Interviewer: The target is a bacterial HTH hxlR-type domain-containing protein: MTKKRQAQYSCAMEASISVIGGKWKLPILVRLATGPKRYGELHRSVVGITEKMLTQQLRELEEDQIIQRKIYPVVPPKVEYSFTETGEKLTEVFKALELWGNEIFKPVEA

The starting design is an 85-residue minibinder: MSERERRRRRLDGLVAIALHDLASEEPEPGESPDERVRARVHRLAREVWRDDPEFAEALGRELDEASPEEFAEMLRNGRRLAARQ

The two are predicted to dock like this:
Amino acid sequence: MTKKRQAQYSCAMEASISVIGGKWKLPILVRLATGPKRYGELHRSVVGITEKMLTQQLRELEEDQIIQRKIYPVVPPKVEYSFTETGEKLTEVFKALELWGNEIFKPVEA
Amino acid sequence: MSERERRRRRLDGLVAIALHDLASEEPEPGESPDERVRARVHRLAREVWRDDPEFAEALGRELDEASPEEFAEMLRNGRRLAARQ
């Protein structure tokens, strides 16, 4: 991160929220944690998201360099979304969030 | 398969991707639907073959030189391919 970008935010938490915050980005990113996904796979797995919203969210995540779109020029064409190297670091964030959620919402014990 | 056949198959695939991308975008007032697709295919070709710009340009020239009947066939093929997603 350059010195110029650090000056835009008062702390790293605010910077992180500006990039991955909102209703839809974390649900999308959680699905990508298990590997590359096609557009239709994401649309089906993120319940309630419209195509317009999914497309917008993916463009924002790509612009922020969290994910990448890969086009395989075969017939039929294959288009996949996956984490960038920067985005892969979010895996530990998801693990921490899951751990915290398990403590707060403890499953019913058998 | 001839080089021409390979280029046509690539164009059909790029048209399919273009149609999908454009379905969620608002057209500009007065914008030709066919020209929206052509412009997007040009951009996609440059993206996919950034390491082979001469091939990307060859695809673009073939797209621009296509007869109305040939372009209509690309659109039909692209719609069929896009529906398989």

How does it sit?

Designer: Its first helix makes most of the contacts. Binder Arg9 and Ile17 meet a nonpolar stretch of target strand and loop, from Ile71 to Val79, as do Val48, Trp49 and Leu81 from later in the binder. Binder His20 lies against target Tyr39, while binder Asp21 and Glu25 form salt bridges with target Arg69 and Arg59. All structures and binding changes here are computed, not measured.

Interviewer: Binder Arg9 touches target Val75, and binder Ile17 touches target Ile71, Pro77 and Val79. Does Arg9Gly + Ile17Leu undermine what the parent, our best design so far, does well?

Designer: Yes, predicted binding falls, so the parent stays. No reliable pose emerges. Glycine may loosen the helix, or leucine may fit the patch less well, but the replacements cannot be separated.

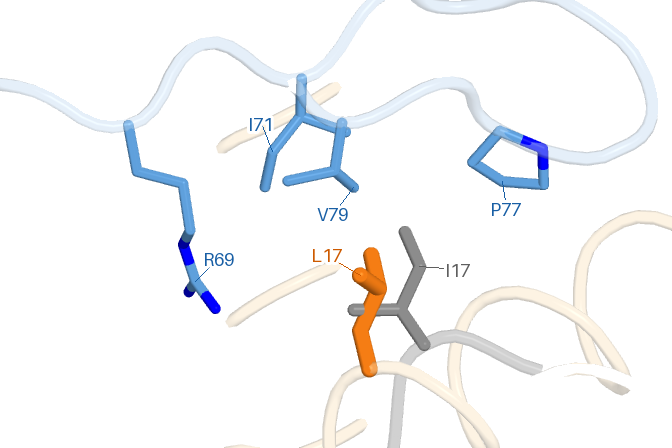
Ile17Leu near target Ile71, Pro77 and Val79, with the old side chain gray, the new one orange and target residues blue. Only one of the repeated predictions is pictured each time, with dashes for its possible hydrogen bonds; the description keeps to bonds found in a majority of the models.

Interviewer: Trp49, in a binder loop, rests on target Pro73. Does Trp49Phe make a better or a worse binder?

Designer: A far better one, as modelled, and it becomes the parent. Phenylalanine keeps the proline contact. Binder Arg10 gains packing on target Val75 and Pro77, and binder Leu14 reaches Pro77 as Ile17 leaves it. The smaller ring may let the first helix settle better against this target loop.

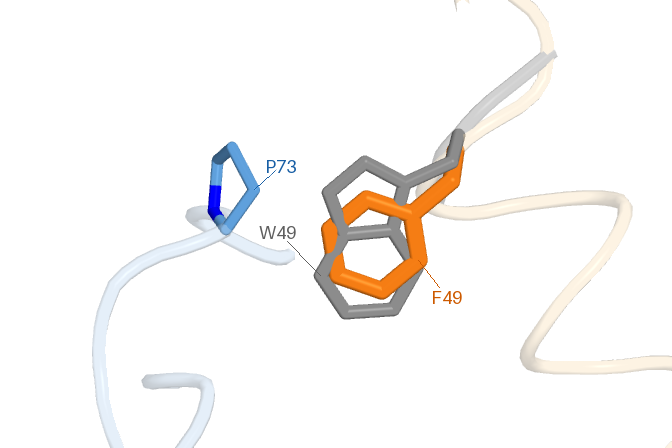
Trp49Phe beside target Pro73, with the old binder laid onto the new pose.

Interviewer: Binder Ala23, in the first helix, touches target Glu51, and binder Arg40, in the second, sits near the like-charged target Arg59. Does Ala23Leu + Arg40Val cost us anything?

Designer: Yes, some predicted binding is lost. Leucine adds target Lys52, and valine has no lasting contact. Binder Ser24 loses Lys52, Arg10 loses target Pro77, and Gln85 loses a backbone hydrogen bond to target Tyr39. Those losses may outweigh any relief from charge repulsion.

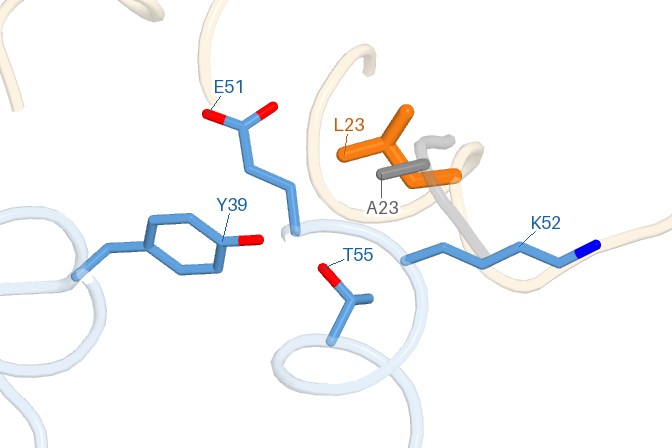
Ala23Leu near target Tyr39, Glu51 and Lys52.

Interviewer: On the binder's first helix, Arg9 meets target Val75 and Leu14 meets target Pro77. True or false: with Arg9His + Leu14Val, binding falls short of the parent's.

Designer: True, by a wide predicted margin. The variant has no dependable pose to explain why. Both side chains are shorter and less suited to a helix, so either reach or helix stability could suffer.

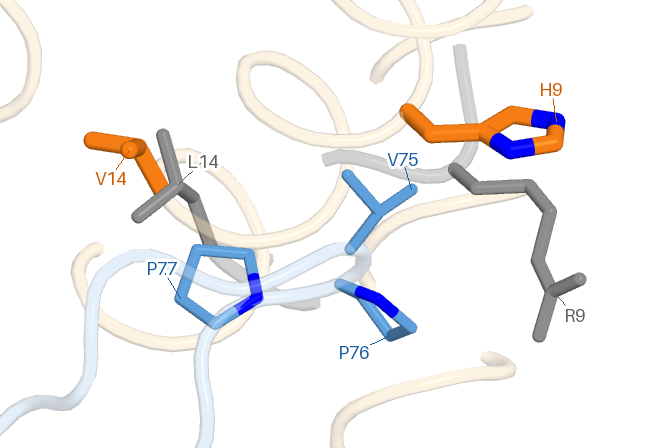
Arg9His + Leu14Val beside target Val75, Pro76 and Pro77.

Interviewer: Leu81, in the binder's fourth helix, touches target Pro76, and the terminal Gln85 bonds backbone to backbone with target Tyr39 and Gly40. Would Leu81Tyr + Gln85Glu be stronger or weaker?

Designer: Weaker, by prediction. Tyrosine keeps Pro76, while glutamate trades those backbone bonds for a salt bridge with target Arg38 and a backbone hydrogen bond to target Arg44. The original anchoring may be worth more, though tyrosine could also be responsible.

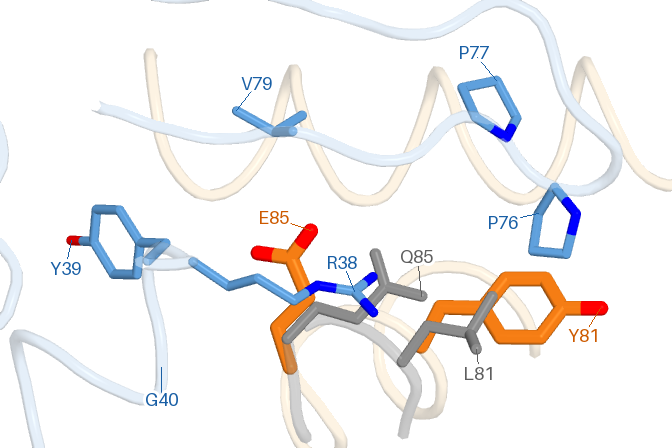
Leu81Tyr + Gln85Glu near target Arg38, Tyr39, Gly40 and Pro76.

Interviewer: Binder Arg10 lies against target Val75 and Pro77 and hydrogen-bonds to the backbone of target Pro73. Does Arg10Glu undermine the parent?

Designer: Yes, severely, in the prediction. The packing remains, and binder Met1 reaches Val75, but glutamate cannot donate that hydrogen bond. Binder His20, Ala23 and Ser24 also lose contacts with target Thr55, Glu51 and Gln56. A carboxylate beside this nonpolar loop may disturb how the whole helix sits.

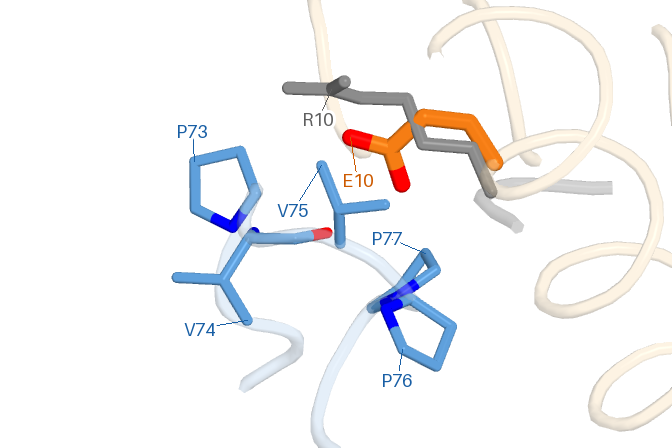
Arg10Glu beside target Pro73, Val75 and Pro77.

Interviewer: Binder Met1 grazes target Val75, and Gly13, in the first helix, just brushes target Pro76 and Pro77. Is Met1Val + Gly13Leu a better or a worse binder?

Designer: It is predicted to be much worse, with no trustworthy placement. I suspect leucine lacks room where the helix passes the prolines, although this pair does not isolate it.

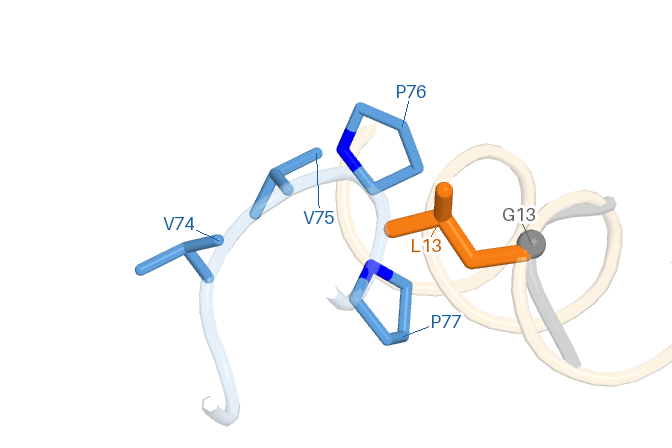
Gly13Leu laid onto the parent's pose, near target Val75, Pro76 and Pro77.

Interviewer: Binder Gly13 skims those prolines, and its neighbor Leu14 leans on target Pro77. Does Gly13Phe + Leu14Arg cost any binding?

Designer: Yes, the computed loss is large, and again the pose is uncertain. The ring could crowd the target loop, while arginine puts charge where a nonpolar contact was. Either might be enough.

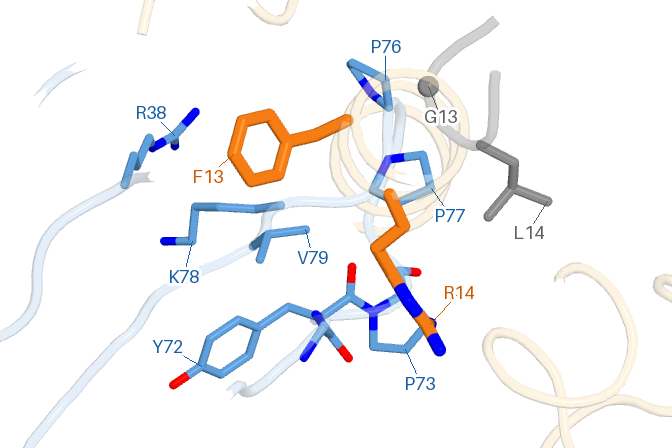
Gly13Phe + Leu14Arg laid onto the parent's pose, near target Pro73, Pro76 and Pro77.

Interviewer: Arg6, early in the binder's first helix, only grazes target Val75. True or false: Arg6Thr binds less well than the parent.

Designer: True, as predicted. Threonine grazes Val75 too, but binder Arg10 loses target Pro77, and binder Gln85 loses its bond to target Tyr39. The local contact does not explain this; threonine's poorer fit to a helix might.

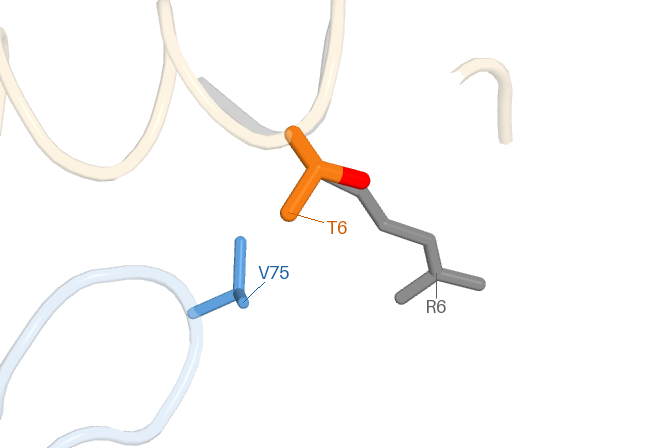
Arg6Thr beside target Val75.

Interviewer: Ser24, ending that helix, touches target Lys52, Thr55 and Gln56 and hydrogen-bonds to target Arg59. Binder Gln85 holds the target backbone at Tyr39 and Gly40. Would you call Ser24Gly + Gln85Arg stronger or weaker?

Designer: Far weaker in the model, without a credible pose. Arginine near target Arg38 could be repelled, and glycine gives up serine's side chain, but this variant alone cannot assign the blame.

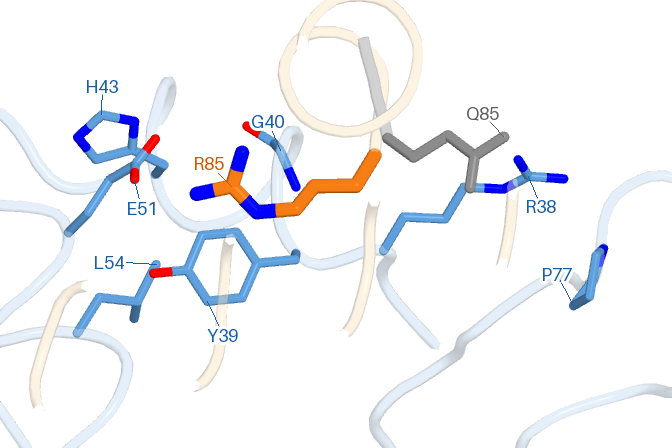
Gln85Arg laid onto the parent's pose, near target Arg38, Tyr39 and Gly40.

Interviewer: Binder His20 rests on target Tyr39 and makes a backbone hydrogen bond to target Thr55, while binder Gln85 has its backbone pairing. Does His20Phe + Gln85Met undermine that arrangement?

Designer: Yes, predicted binding drops sharply and the pose shifts. Phenylalanine keeps Tyr39 but loses Thr55, and methionine moves to target Pro77 and Val79. Binder Ile17 and Leu81 gain contacts on the target loop as Arg10 and Leu14 lose their packing there. The lost polar bonds may have helped hold the binder in register.

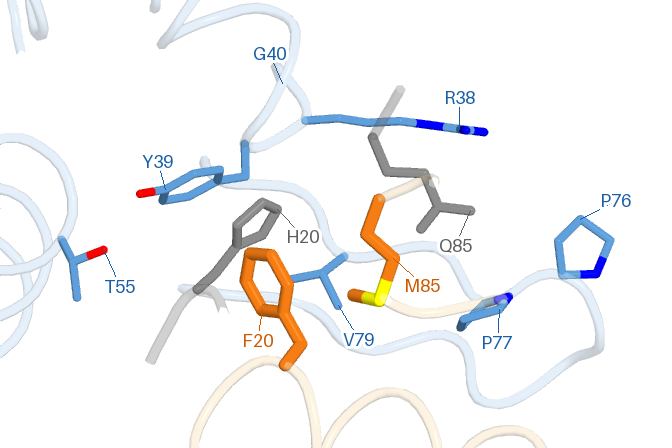
His20Phe + Gln85Met near target Tyr39, Thr55, Pro77 and Val79.

Interviewer: Binder Ser24 still contacts target Lys52, Thr55, Gln56 and Arg59, and Arg84, in the binder's fourth helix, brushes target Arg44. Does Ser24Gly + Arg84Glu give a better or a worse binder?

Designer: A better one by prediction, and it is the new parent. Glycine makes a backbone hydrogen bond to Gln56, perhaps through a closer approach. Glutamate still only brushes Arg44, though its opposite charge may help. Neither earns sole credit, but glycine is evidently tolerated, which casts suspicion on Gln85Arg in the earlier pair.

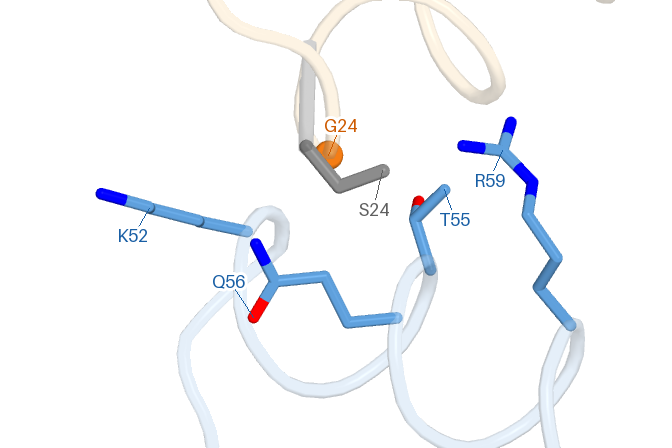
Ser24Gly beside target Lys52, Thr55, Gln56 and Arg59.

Interviewer: Binder Gly24 now bonds to target Gln56, and binder Phe49 sits on target Pro73. Is there a cost to Gly24Thr + Phe49Met?

Designer: Yes, a heavy one in predicted binding. Threonine recovers the contacts serine had, and methionine still touches Pro73, so the contacts alone do not explain it. A branched side chain may fit poorly at the helix end, or a flexible chain may substitute poorly for the ring.

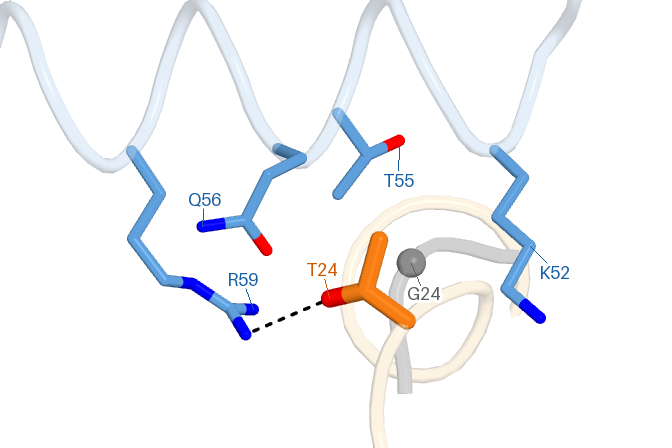
Gly24Thr beside target Lys52, Thr55, Gln56 and Arg59.

Interviewer: Binder His20 retains target Tyr39 and Thr55. True or false: His20Tyr no longer matches the parent.

Designer: True, it is expected to bind less well. Yet tyrosine keeps both contacts and adds target Val79, while binder Ile17 gains target Ile71. The loss has no clear cause in these contacts; the site may simply prefer histidine's smaller polar ring.

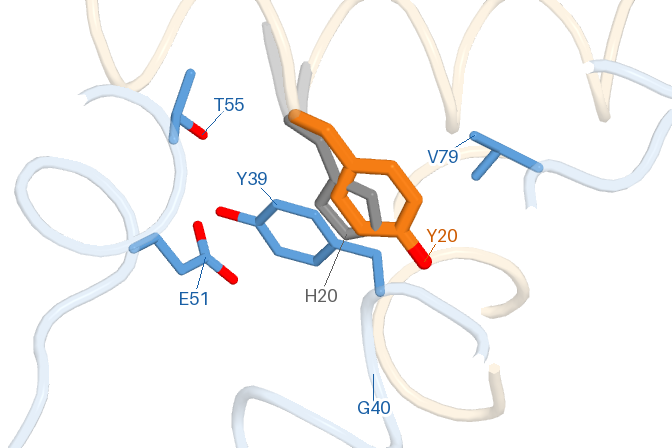
His20Tyr near target Tyr39, Thr55 and Val79.

Interviewer: Binder Arg10 lies on target Val75 and Pro77, and Ala83, in the fourth helix, hardly reaches target Arg44. Would Arg10Ala + Ala83Glu be stronger or weaker?

Designer: Stronger, as computed, so both replacements carry forward. Alanine keeps Val75, and Glu83 makes a backbone hydrogen bond to Arg44. Binder Arg6 takes over from Arg9 on Val75, binder Ile17 and Val48 gain Pro77, and binder Leu81 leaves target Pro76. A small, helix-favoring residue may seat the loop better, and added negative charge may suit Arg44, but their shares are unknown.

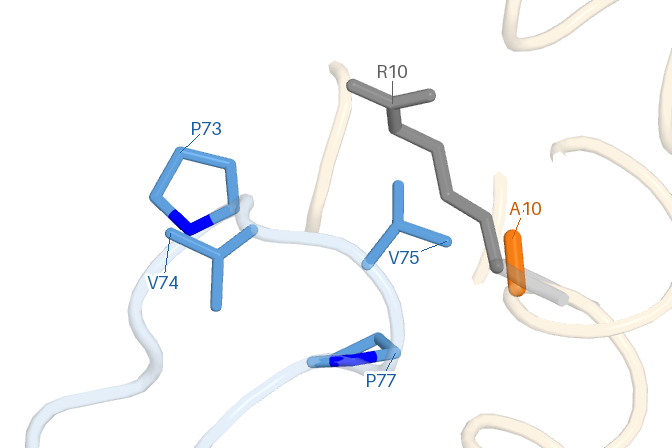
Arg10Ala beside target Pro73, Val75 and Pro77.

Interviewer: Binder Ala23 touches target Glu51, and binder Phe49 now spans target Pro73 and Pro77. Does Ala23Phe + Phe49Ile undermine the new parent?

Designer: Yes, modelled binding declines. Phe23 adds target Tyr39 and binder Gln85 meets target Arg38, but Ile49 has no steady partner. Binder Ala10, Ile17 and Gly24 lose target Val75, Pro77 and Gln56, respectively. Removing the ring from the prolines may hurt, as may extra bulk at position 23.

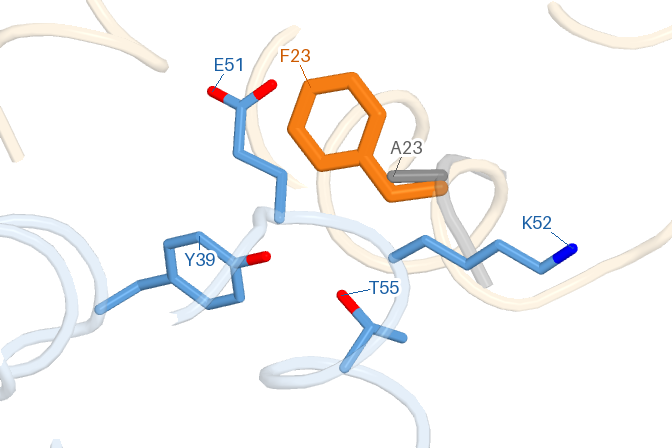
Ala23Phe near target Tyr39, Glu51 and Lys52.

Interviewer: With binder Phe49 on those two target prolines, does Phe49Tyr cost us anything?

Designer: No, predicted binding holds about level, and the parent stays. Tyrosine keeps Pro73, trades Pro77 for target Val75, and hydrogen-bonds to the backbone of target Val74. Binder Val48 also loses Pro77, so gains and losses plausibly cancel.

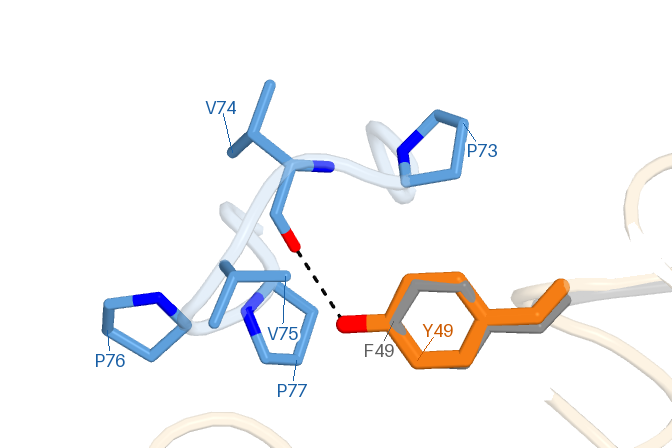
Phe49Tyr beside target Pro73, Val74, Val75 and Pro77.

Interviewer: Which design ranks best overall?

Designer: The one carrying Arg10Ala + Ser24Gly + Trp49Phe + Ala83Glu + Arg84Glu. It is predicted to bind far better than the start, with a confidently modelled interface.

Its sequence is: MSERERRRRALDGLVAIALHDLAGEEPEPGESPDERVRARVHRLAREVFRDDPEFAEALGRELDEASPEEFAEMLRNGRRLAEEQ

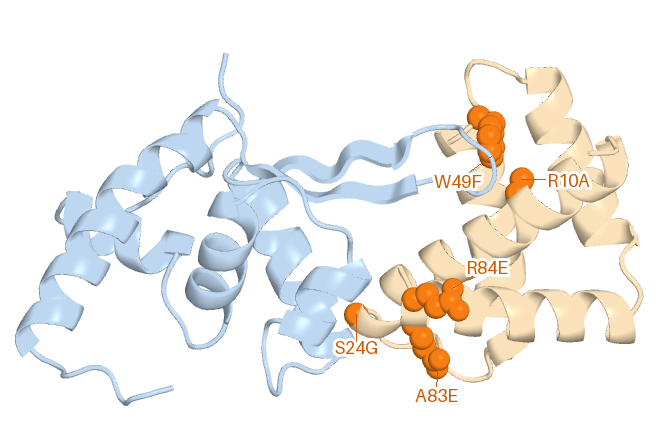
The final complex, with the target pale blue, the binder pale orange and side chains that differ from the start as orange spheres.

Interviewer: What does this target want from a binder?

Designer: The predictions favor nonpolar packing along the target's Ile71 to Val79 stretch, supplied by binder Ala10, Leu14, Ile17, Val48, Phe49 and Phe55, with Arg6 alongside. The clearest preference is a single aromatic ring at binder position 49, where phenylalanine far outranks tryptophan and tyrosine is comparable to phenylalanine.

On the polar side, they favor binder His20 against target Tyr39, small residues at 23 and 24, and Gln85 pairing with the target backbone. Binder Asp21, Glu25 and Glu26 form salt bridges with target Arg69, Arg59 and Lys52, though no variant tests them. Glutamates at binder positions 83 and 84 appear to suit target Arg44.

Single replacements argue against threonine at binder position 6, glutamate at 10 and tyrosine at 20. With less certainty, because the evidence comes from pairs, the predictions also disfavor bulk at 13 or 23, a nonaromatic residue at 49, and replacing Arg9, Leu14 or Gln85. Added contacts alone do not ensure better predicted binding.